Researcher: The surface this minibinder covers is an exposed strand and the helices beside it, on a class I SAM-dependent methyltransferase from Eubacteriales.

The target sequence is: MKDYVRQNKSAWEFNAYNFWVEHDGTPEERARRDLEDPVGMLKKYAVYFDSYEGIRVANICGSCGKKAIPLAILGAEVTIFDISERNMRYALETAEAAGVSVDFVLGDVLEADMKKYRGFFDVVFMEGGILHYFHDIGKFMEVMYSFLRPGGRLIASDFHNPRSQGF

The starting binder, 87 residues long, is: MDDRRWRVSIYDENGNLIGAAVYSADDLDDDDLLRELLKYLSDDDHIIIVIERLPPDDEDDVMIMDPDPDDRDEFYDIDDDDDDDRR

In silico complex, binder last:
Amino acid sequence: MKDYVRQNKSAWEFNAYNFWVEHDGTPEERARRDLEDPVGMLKKYAVYFDSYEGIRVANICGSCGKKAIPLAILGAEVTIFDISERNMRYALETAEAAGVSVDFVLGDVLEADMKKYRGFFDVVFMEGGILHYFHDIGKFMEVMYSFLRPGGRLIASDFHNPRSQGF
Amino acid sequence: MDDRRWRVSIYDENGNLIGAAVYSADDLDDDDLLRELLKYLSDDDHIIIVIERLPPDDEDDVMIMDPDPDDRDEFYDIDDDDDDDRR
């Protein structure tokens, strides 16, 4: 019985892994691109970071680590918050292939352990997904504020606006 | 007392600053803040929102910004009046 459940879960996770391989390449291929030009892999977001070396970054809804891995290569200490186990596998394999470490917190960021993360981060980064928290924005802002040290910043983008995307 | 303060800066997709203001918890609750910021969104634009947690500070840099370009007619001659809550 448990072997059946484990086999179904493993097949499910394999399918998610293949999705990222098809869209971003293998973890090794992605890592190579990230190592070649980590600032370039941050694209338009690079300019909103004052520095990289030694800063602590919370990457909210960080997905498969598209920005987290380049940030880690640049010397940041990155924690990804995401609900997807398939994103976690790809992100951690890519980090290993790039020779860097990232932490991955699987779950809802609104339930994060504040004993661990209060005032812990210099930067909170969220590429898309802000509308995911729209109807509980007060709680979201409370968590983001508590995450940040005094003087820290949240960097977010909004290409997921329902008005502009037909949500 | 909720003495949280933050600076909100809005950039277009080219990195140009298009709006900025300092807020405190007494000025605007978090739901109203996000809804106010969404006024910069359009069907064809992507914006970058930077929210800085301000450290404890005796000096506030309160900027009253017009977040809607269409409201520029109200502000052809920028006043010294900075206590208007519509900003």

How do they fit together?

Modeller: Every structure and outcome here is computed, and none is measured in an assay. The binder's third strand, from His46 to Arg53, runs along the target's Gly151 to Phe159, pairing backbone to backbone. Its first helix rests on the target's Phe134, Ile137 and Met141, while its first strand reaches the target's Tyr145 and Tyr48. We call the best design so far the template, and each change is made on it.

Researcher: Can a design changing leucine 38 to arginine out-bind the starting template?

Modeller: Yes, it is predicted to. Leu38, in the binder's first helix, lies against the target's Phe134, whereas arginine finds no lasting partner. Elsewhere, the binder's Leu41 gains a backbone hydrogen bond to the target's His160, and the binder's Glu52 stops packing against the target's Arg153. Giving up a hydrophobic contact usually costs something, so the benefit may be indirect. Arg38 joins the template.

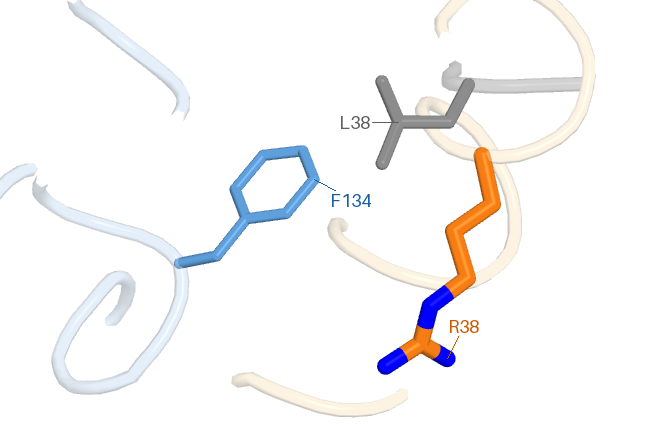
Leucine 38 to arginine beside the target's Phe134, with the old side chain gray, the new one orange and target residues blue. Only one of the repeated predictions is pictured each time, with dashes for its possible hydrogen bonds; the text counts only contacts that most of the models share.

Researcher: Is arginine 53 to glycine predicted to improve on the template?

Modeller: No, it is a step backward. At the end of the binder's third strand, Arg53 lies against the target's Tyr145, Leu148 and Pro150, hydrogen bonds to the backbone of Tyr145 and Leu148, and pairs with Gly151 and Gly152. Glycine keeps only the backbone link to Gly152. The long side chain probably anchors this end of the strand, and glycine's flexibility may loosen it further.

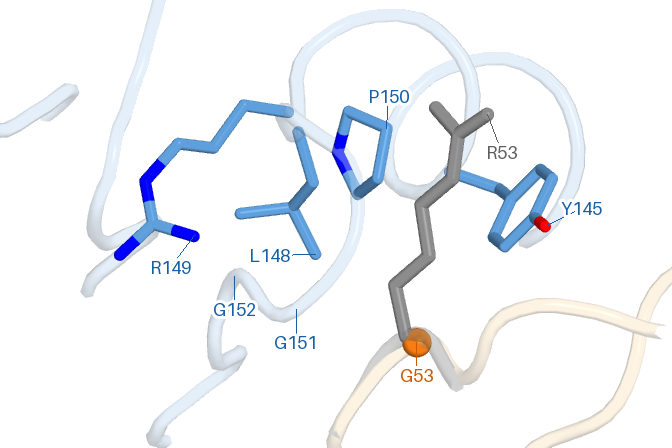
Arginine 53 to glycine, with the target's Tyr145, Leu148, Pro150 and Gly152.

Researcher: If we change leucine 37 to glutamine, does binding suffer?

Modeller: No, it is expected to hold steady. Leu37, in the first helix, has no consistent contact with the target, while glutamine reaches the target's Phe159. The binder's Arg4 gains a salt bridge to the target's Glu142, but Arg4 and Arg53 both let go of the target's Tyr145. These gains and losses may cancel, and the template keeps leucine.

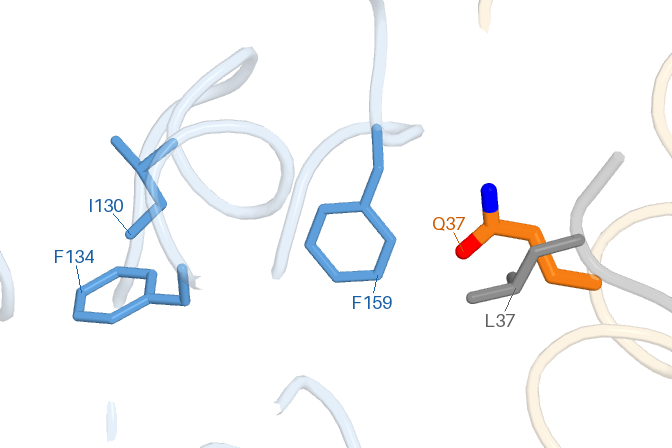
Leucine 37 to glutamine, with the target's Ile130, Phe134 and Phe159.

Researcher: What's the binding verdict on aspartate 43 to phenylalanine?

Modeller: Indifferent, with no real change predicted. Asp43 sits in a binder loop and only grazes the target's His160. The aromatic ring finds nothing to settle against. The hydrogen bond from the binder's Leu41 to His160 also disappears, which suggests that bond is dispensable.

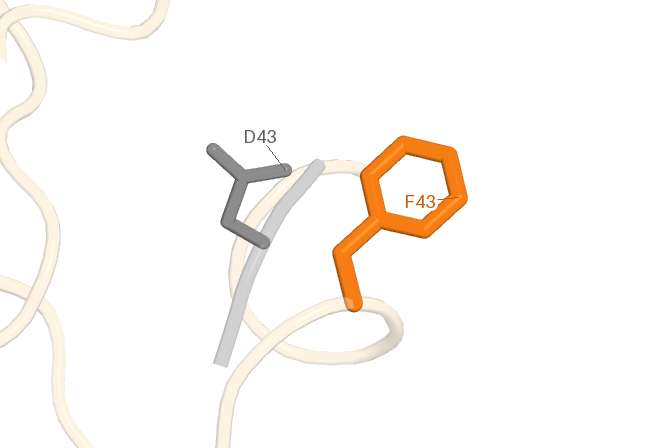
Aspartate 43 to phenylalanine, with the old binder laid onto the new pose and no target residue near enough to draw.

Researcher: Can leucine 28 to alanine beat the template?

Modeller: No, the prediction is a tie. Neither side chain keeps in touch with the target from this binder loop, so shortening it apparently removes nothing the interface uses.

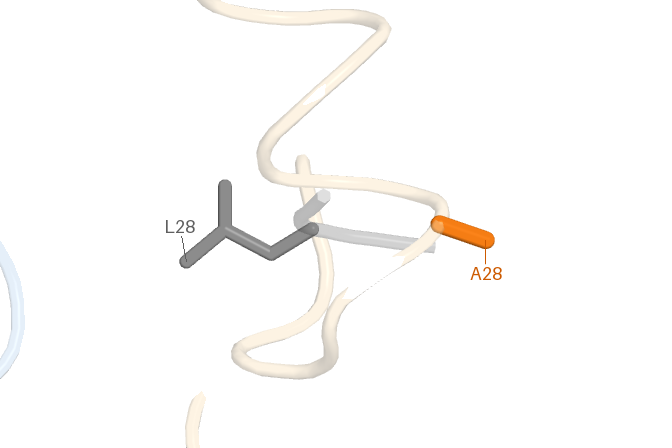
Leucine 28 to alanine, with the old binder overlaid on the new pose and no target residue in drawing range.

Researcher: Would leucine 34 to phenylalanine be an improvement?

Modeller: No, the two are roughly equal in predicted binding. From the first helix, Leu34 touches the target's Phe134 and Ile137. Phenylalanine keeps both and extends to Leu131. This hydrophobic patch seems to accept either side chain without rewarding the larger one, so leucine stays.

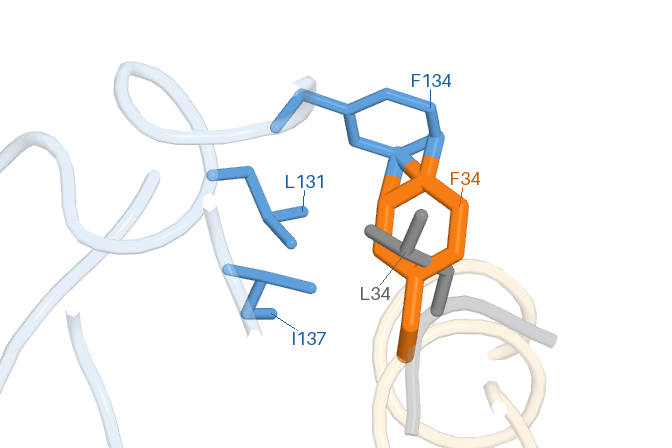
Leucine 34 to phenylalanine, with the target's Leu131, Phe134 and Ile137.

Researcher: Does aspartate 80 to lysine hurt binding?

Modeller: No, computed binding stays level. The position lies in the binder's acidic tail, and neither residue engages the target. Reversing the charge there seems to matter little.

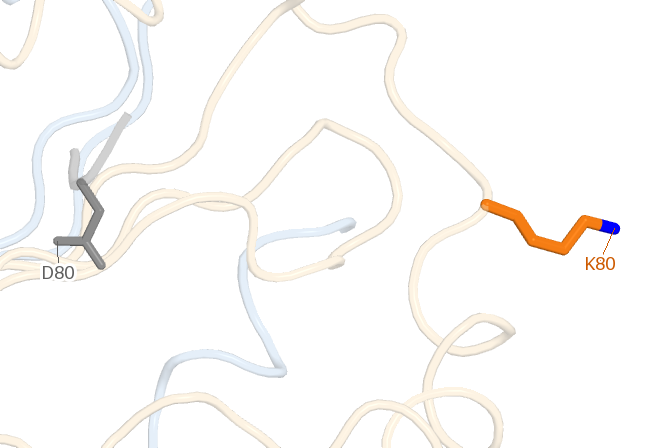
Aspartate 80 to lysine, with the old binder laid onto the new pose and no target residue close enough to show.

Researcher: What's the verdict on histidine 46 to glutamate?

Modeller: Indifferent: predicted binding hardly moves. His46 opens the third strand and leans on the target's Phe159. Glutamate keeps that contact, forms a salt bridge with the target's Lys44 and hydrogen bonds to its Tyr45 and Ser157, while the binder's Leu41 loses its bond to His160. Polar groups must shed water to pair up, which may be why the richer network brings no net gain. The template keeps histidine.

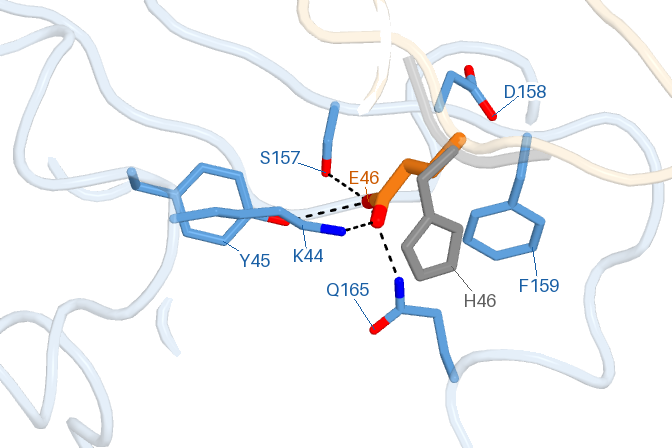
Histidine 46 to glutamate, with the target's Lys44, Tyr45, Ser157 and Phe159.

Researcher: Can tryptophan 6 to phenylalanine out-bind the template?

Modeller: No, it is predicted to fall short. Both rings rest on the target's Tyr145 from the binder's first strand, but with phenylalanine the binder shifts position. Its Arg53 loses the hydrogen bond to Tyr145 and the packing against Leu148, and its Leu41 loses the bond to His160. The larger tryptophan ring plausibly helps seat the binder and support Arg53.

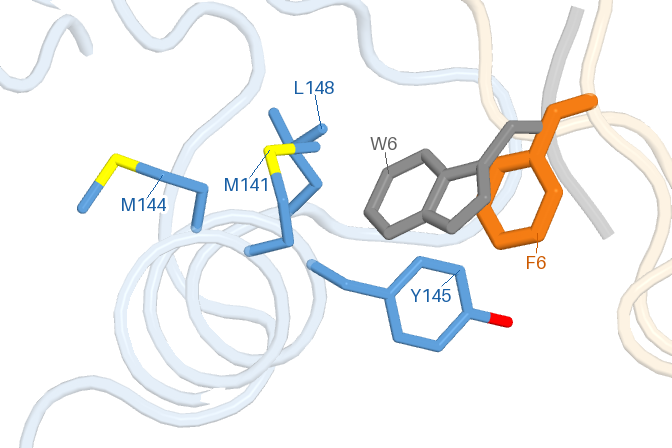
Tryptophan 6 to phenylalanine, with the target's Met141, Met144, Tyr145 and Leu148.

Researcher: Is leucine 28 to methionine predicted to be an improvement?

Modeller: No, it comes out roughly equal. Like leucine and alanine, methionine makes no lasting target contact from this loop. The binder's Leu41 comes away from the target's Asp158 and His160 at no evident cost.

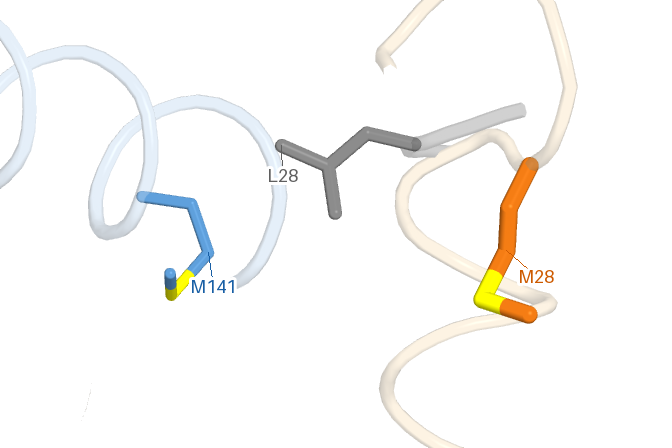
Leucine 28 to methionine, with the target's Met141.

Researcher: With isoleucine 47 to tyrosine, does binding suffer?

Modeller: No, it holds steady in the prediction. Ile47, in the third strand, pairs its backbone with the target's Asp158. Tyrosine loses that bond and just brushes Ala156 and Ser157, while the binder's Leu37 comes to rest on the target's Ile137. This end of the pairing appears to have some give.

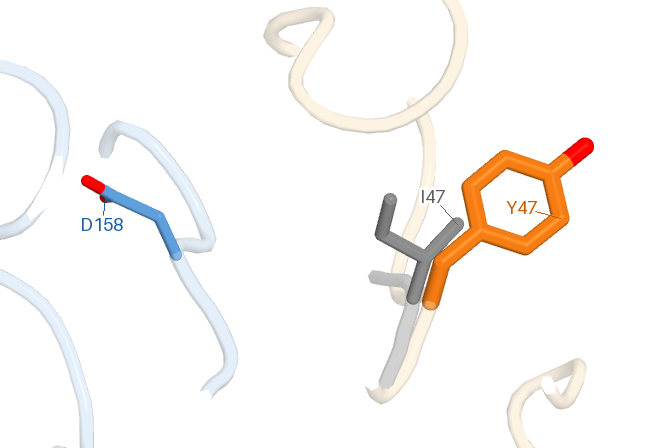
Isoleucine 47 to tyrosine, with the target's Asp158.

Researcher: And the verdict on leucine 37 to alanine?

Modeller: Indifferent, with similar binding expected. Neither residue holds on to the target. The binder's Glu52 regains its packing against the target's Arg153, while its Leu41 and Arg53 lose their hydrogen bonds to His160 and Tyr145, respectively. Those particular bonds seem to carry little weight.

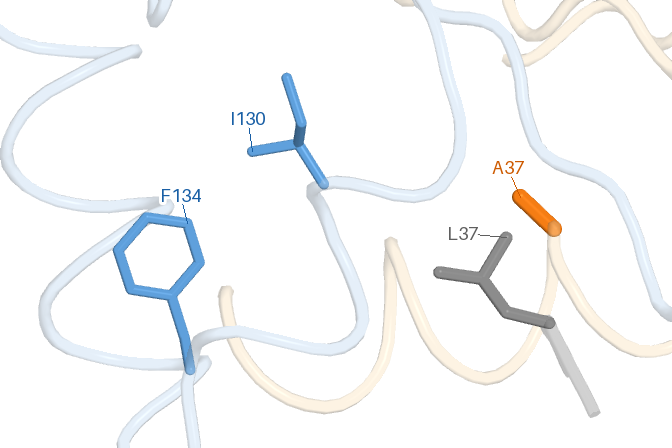
Leucine 37 to alanine, with the target's Ile130 and Phe134.

Researcher: Can leucine 37 to valine outdo the template?

Modeller: No, it is a predicted tie. Valine makes glancing contact with the target's Leu131, where leucine has no regular partner. With glutamine and alanine also level, this helix position looks tolerant of both size and polarity. Leucine stays.

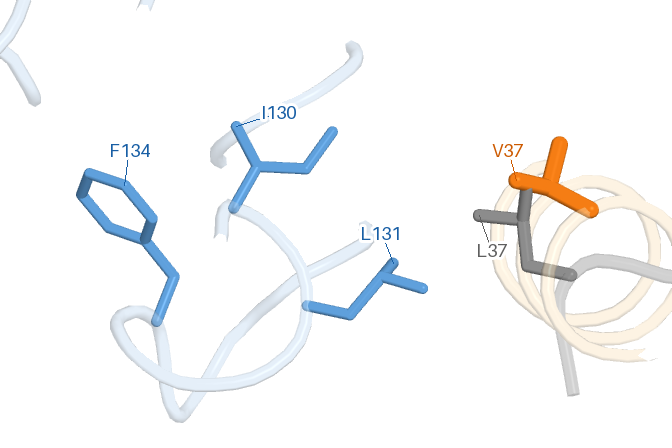
Leucine 37 to valine, with the target's Ile130, Leu131 and Phe134.

Researcher: Does valine 50 to glutamine improve on the template?

Modeller: No, it is a large step backward in predicted binding. Val50, midway along the third strand, sits against the target's Tyr48 and Arg153. Glutamine keeps Arg153 but loses Tyr48. The binder's Arg4 gains a salt bridge to the target's Glu142, and its Leu41 loses the bond to His160. Valine's compact, branched shape favors a strand and suits an aromatic neighbor, so a flexible polar replacement probably disturbs the heart of the interface.

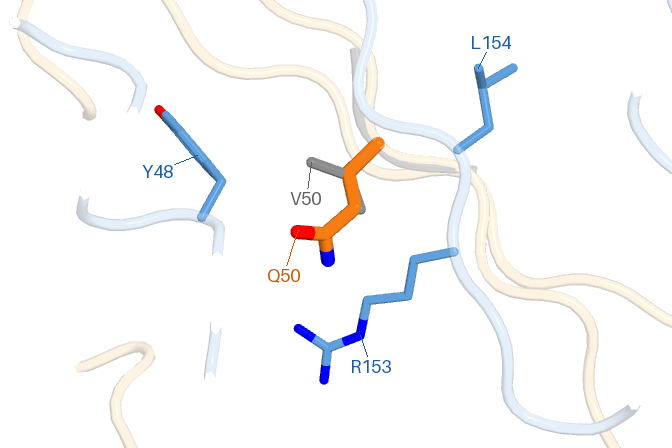
Valine 50 to glutamine, with the target's Tyr48, Arg153 and Leu154.

Researcher: If we change aspartate 30 to isoleucine, does binding suffer?

Modeller: No, it is predicted to improve. In the template, Asp30 of the first helix lies against the target's Ile137 and Gly138. Isoleucine rests on Met141 instead. The binder's Ile51 now meets the target's Tyr145, and its Arg4 leaves Tyr145 for a salt bridge with Glu142. Its Leu41 loses contact with Asp158, and its Arg53 loses the hydrogen bond to Tyr145. The likely benefit is that a hydrophobic side chain replaces a charge on a greasy stretch of target helix. Ile30 joins the template.

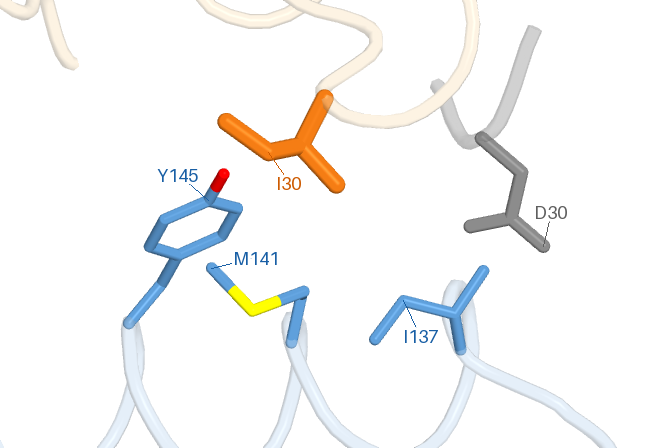
Aspartate 30 to isoleucine, with the old binder laid onto the new pose and the target's Ile137, Met141 and Tyr145.

Researcher: Which design comes out best overall?

Modeller: The one combining leucine 38 to arginine with aspartate 30 to isoleucine. It is predicted to bind far better than the start, and its interface is modelled with confidence. In this complex, the binder's Arg38 lies against the target's His160.

Its sequence is: MDDRRWRVSIYDENGNLIGAAVYSADDLDIDDLLRELRKYLSDDDHIIIVIERLPPDDEDDVMIMDPDPDDRDEFYDIDDDDDDDRR

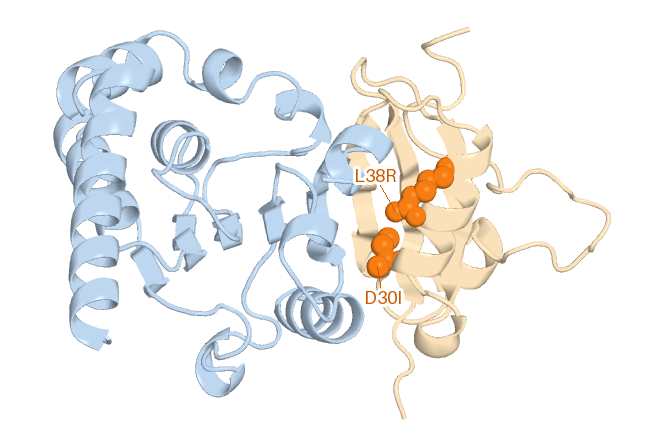
The whole final complex, with the target pale blue, the binder pale orange and the side chains that differ from the start as orange spheres.

Researcher: So what does this target want from a binder?

Modeller: The predictions favor a binder strand paired along the target's Gly151 to Asp158 and held by well-fitted side chains. Position 50 wants a compact hydrophobe such as valine against the target's Tyr48. Position 53 wants arginine's reach toward the target's Leu148 and Pro150, and position 6 wants a large ring, tryptophan, on its Tyr145. In the binder's helix, they favor isoleucine at 30 against the target's Met141, either leucine or phenylalanine at 34, and arginine over leucine at 38, though the reason for that preference is uncertain.

Binder positions 28, 37, 43, 46, 47 and 80 tolerate the changes tried, and added contacts alone do not ensure better predicted binding. What the predictions advise against is a polar side chain such as glutamine at 50, stripping the side chain from 53, or shrinking the ring at 6.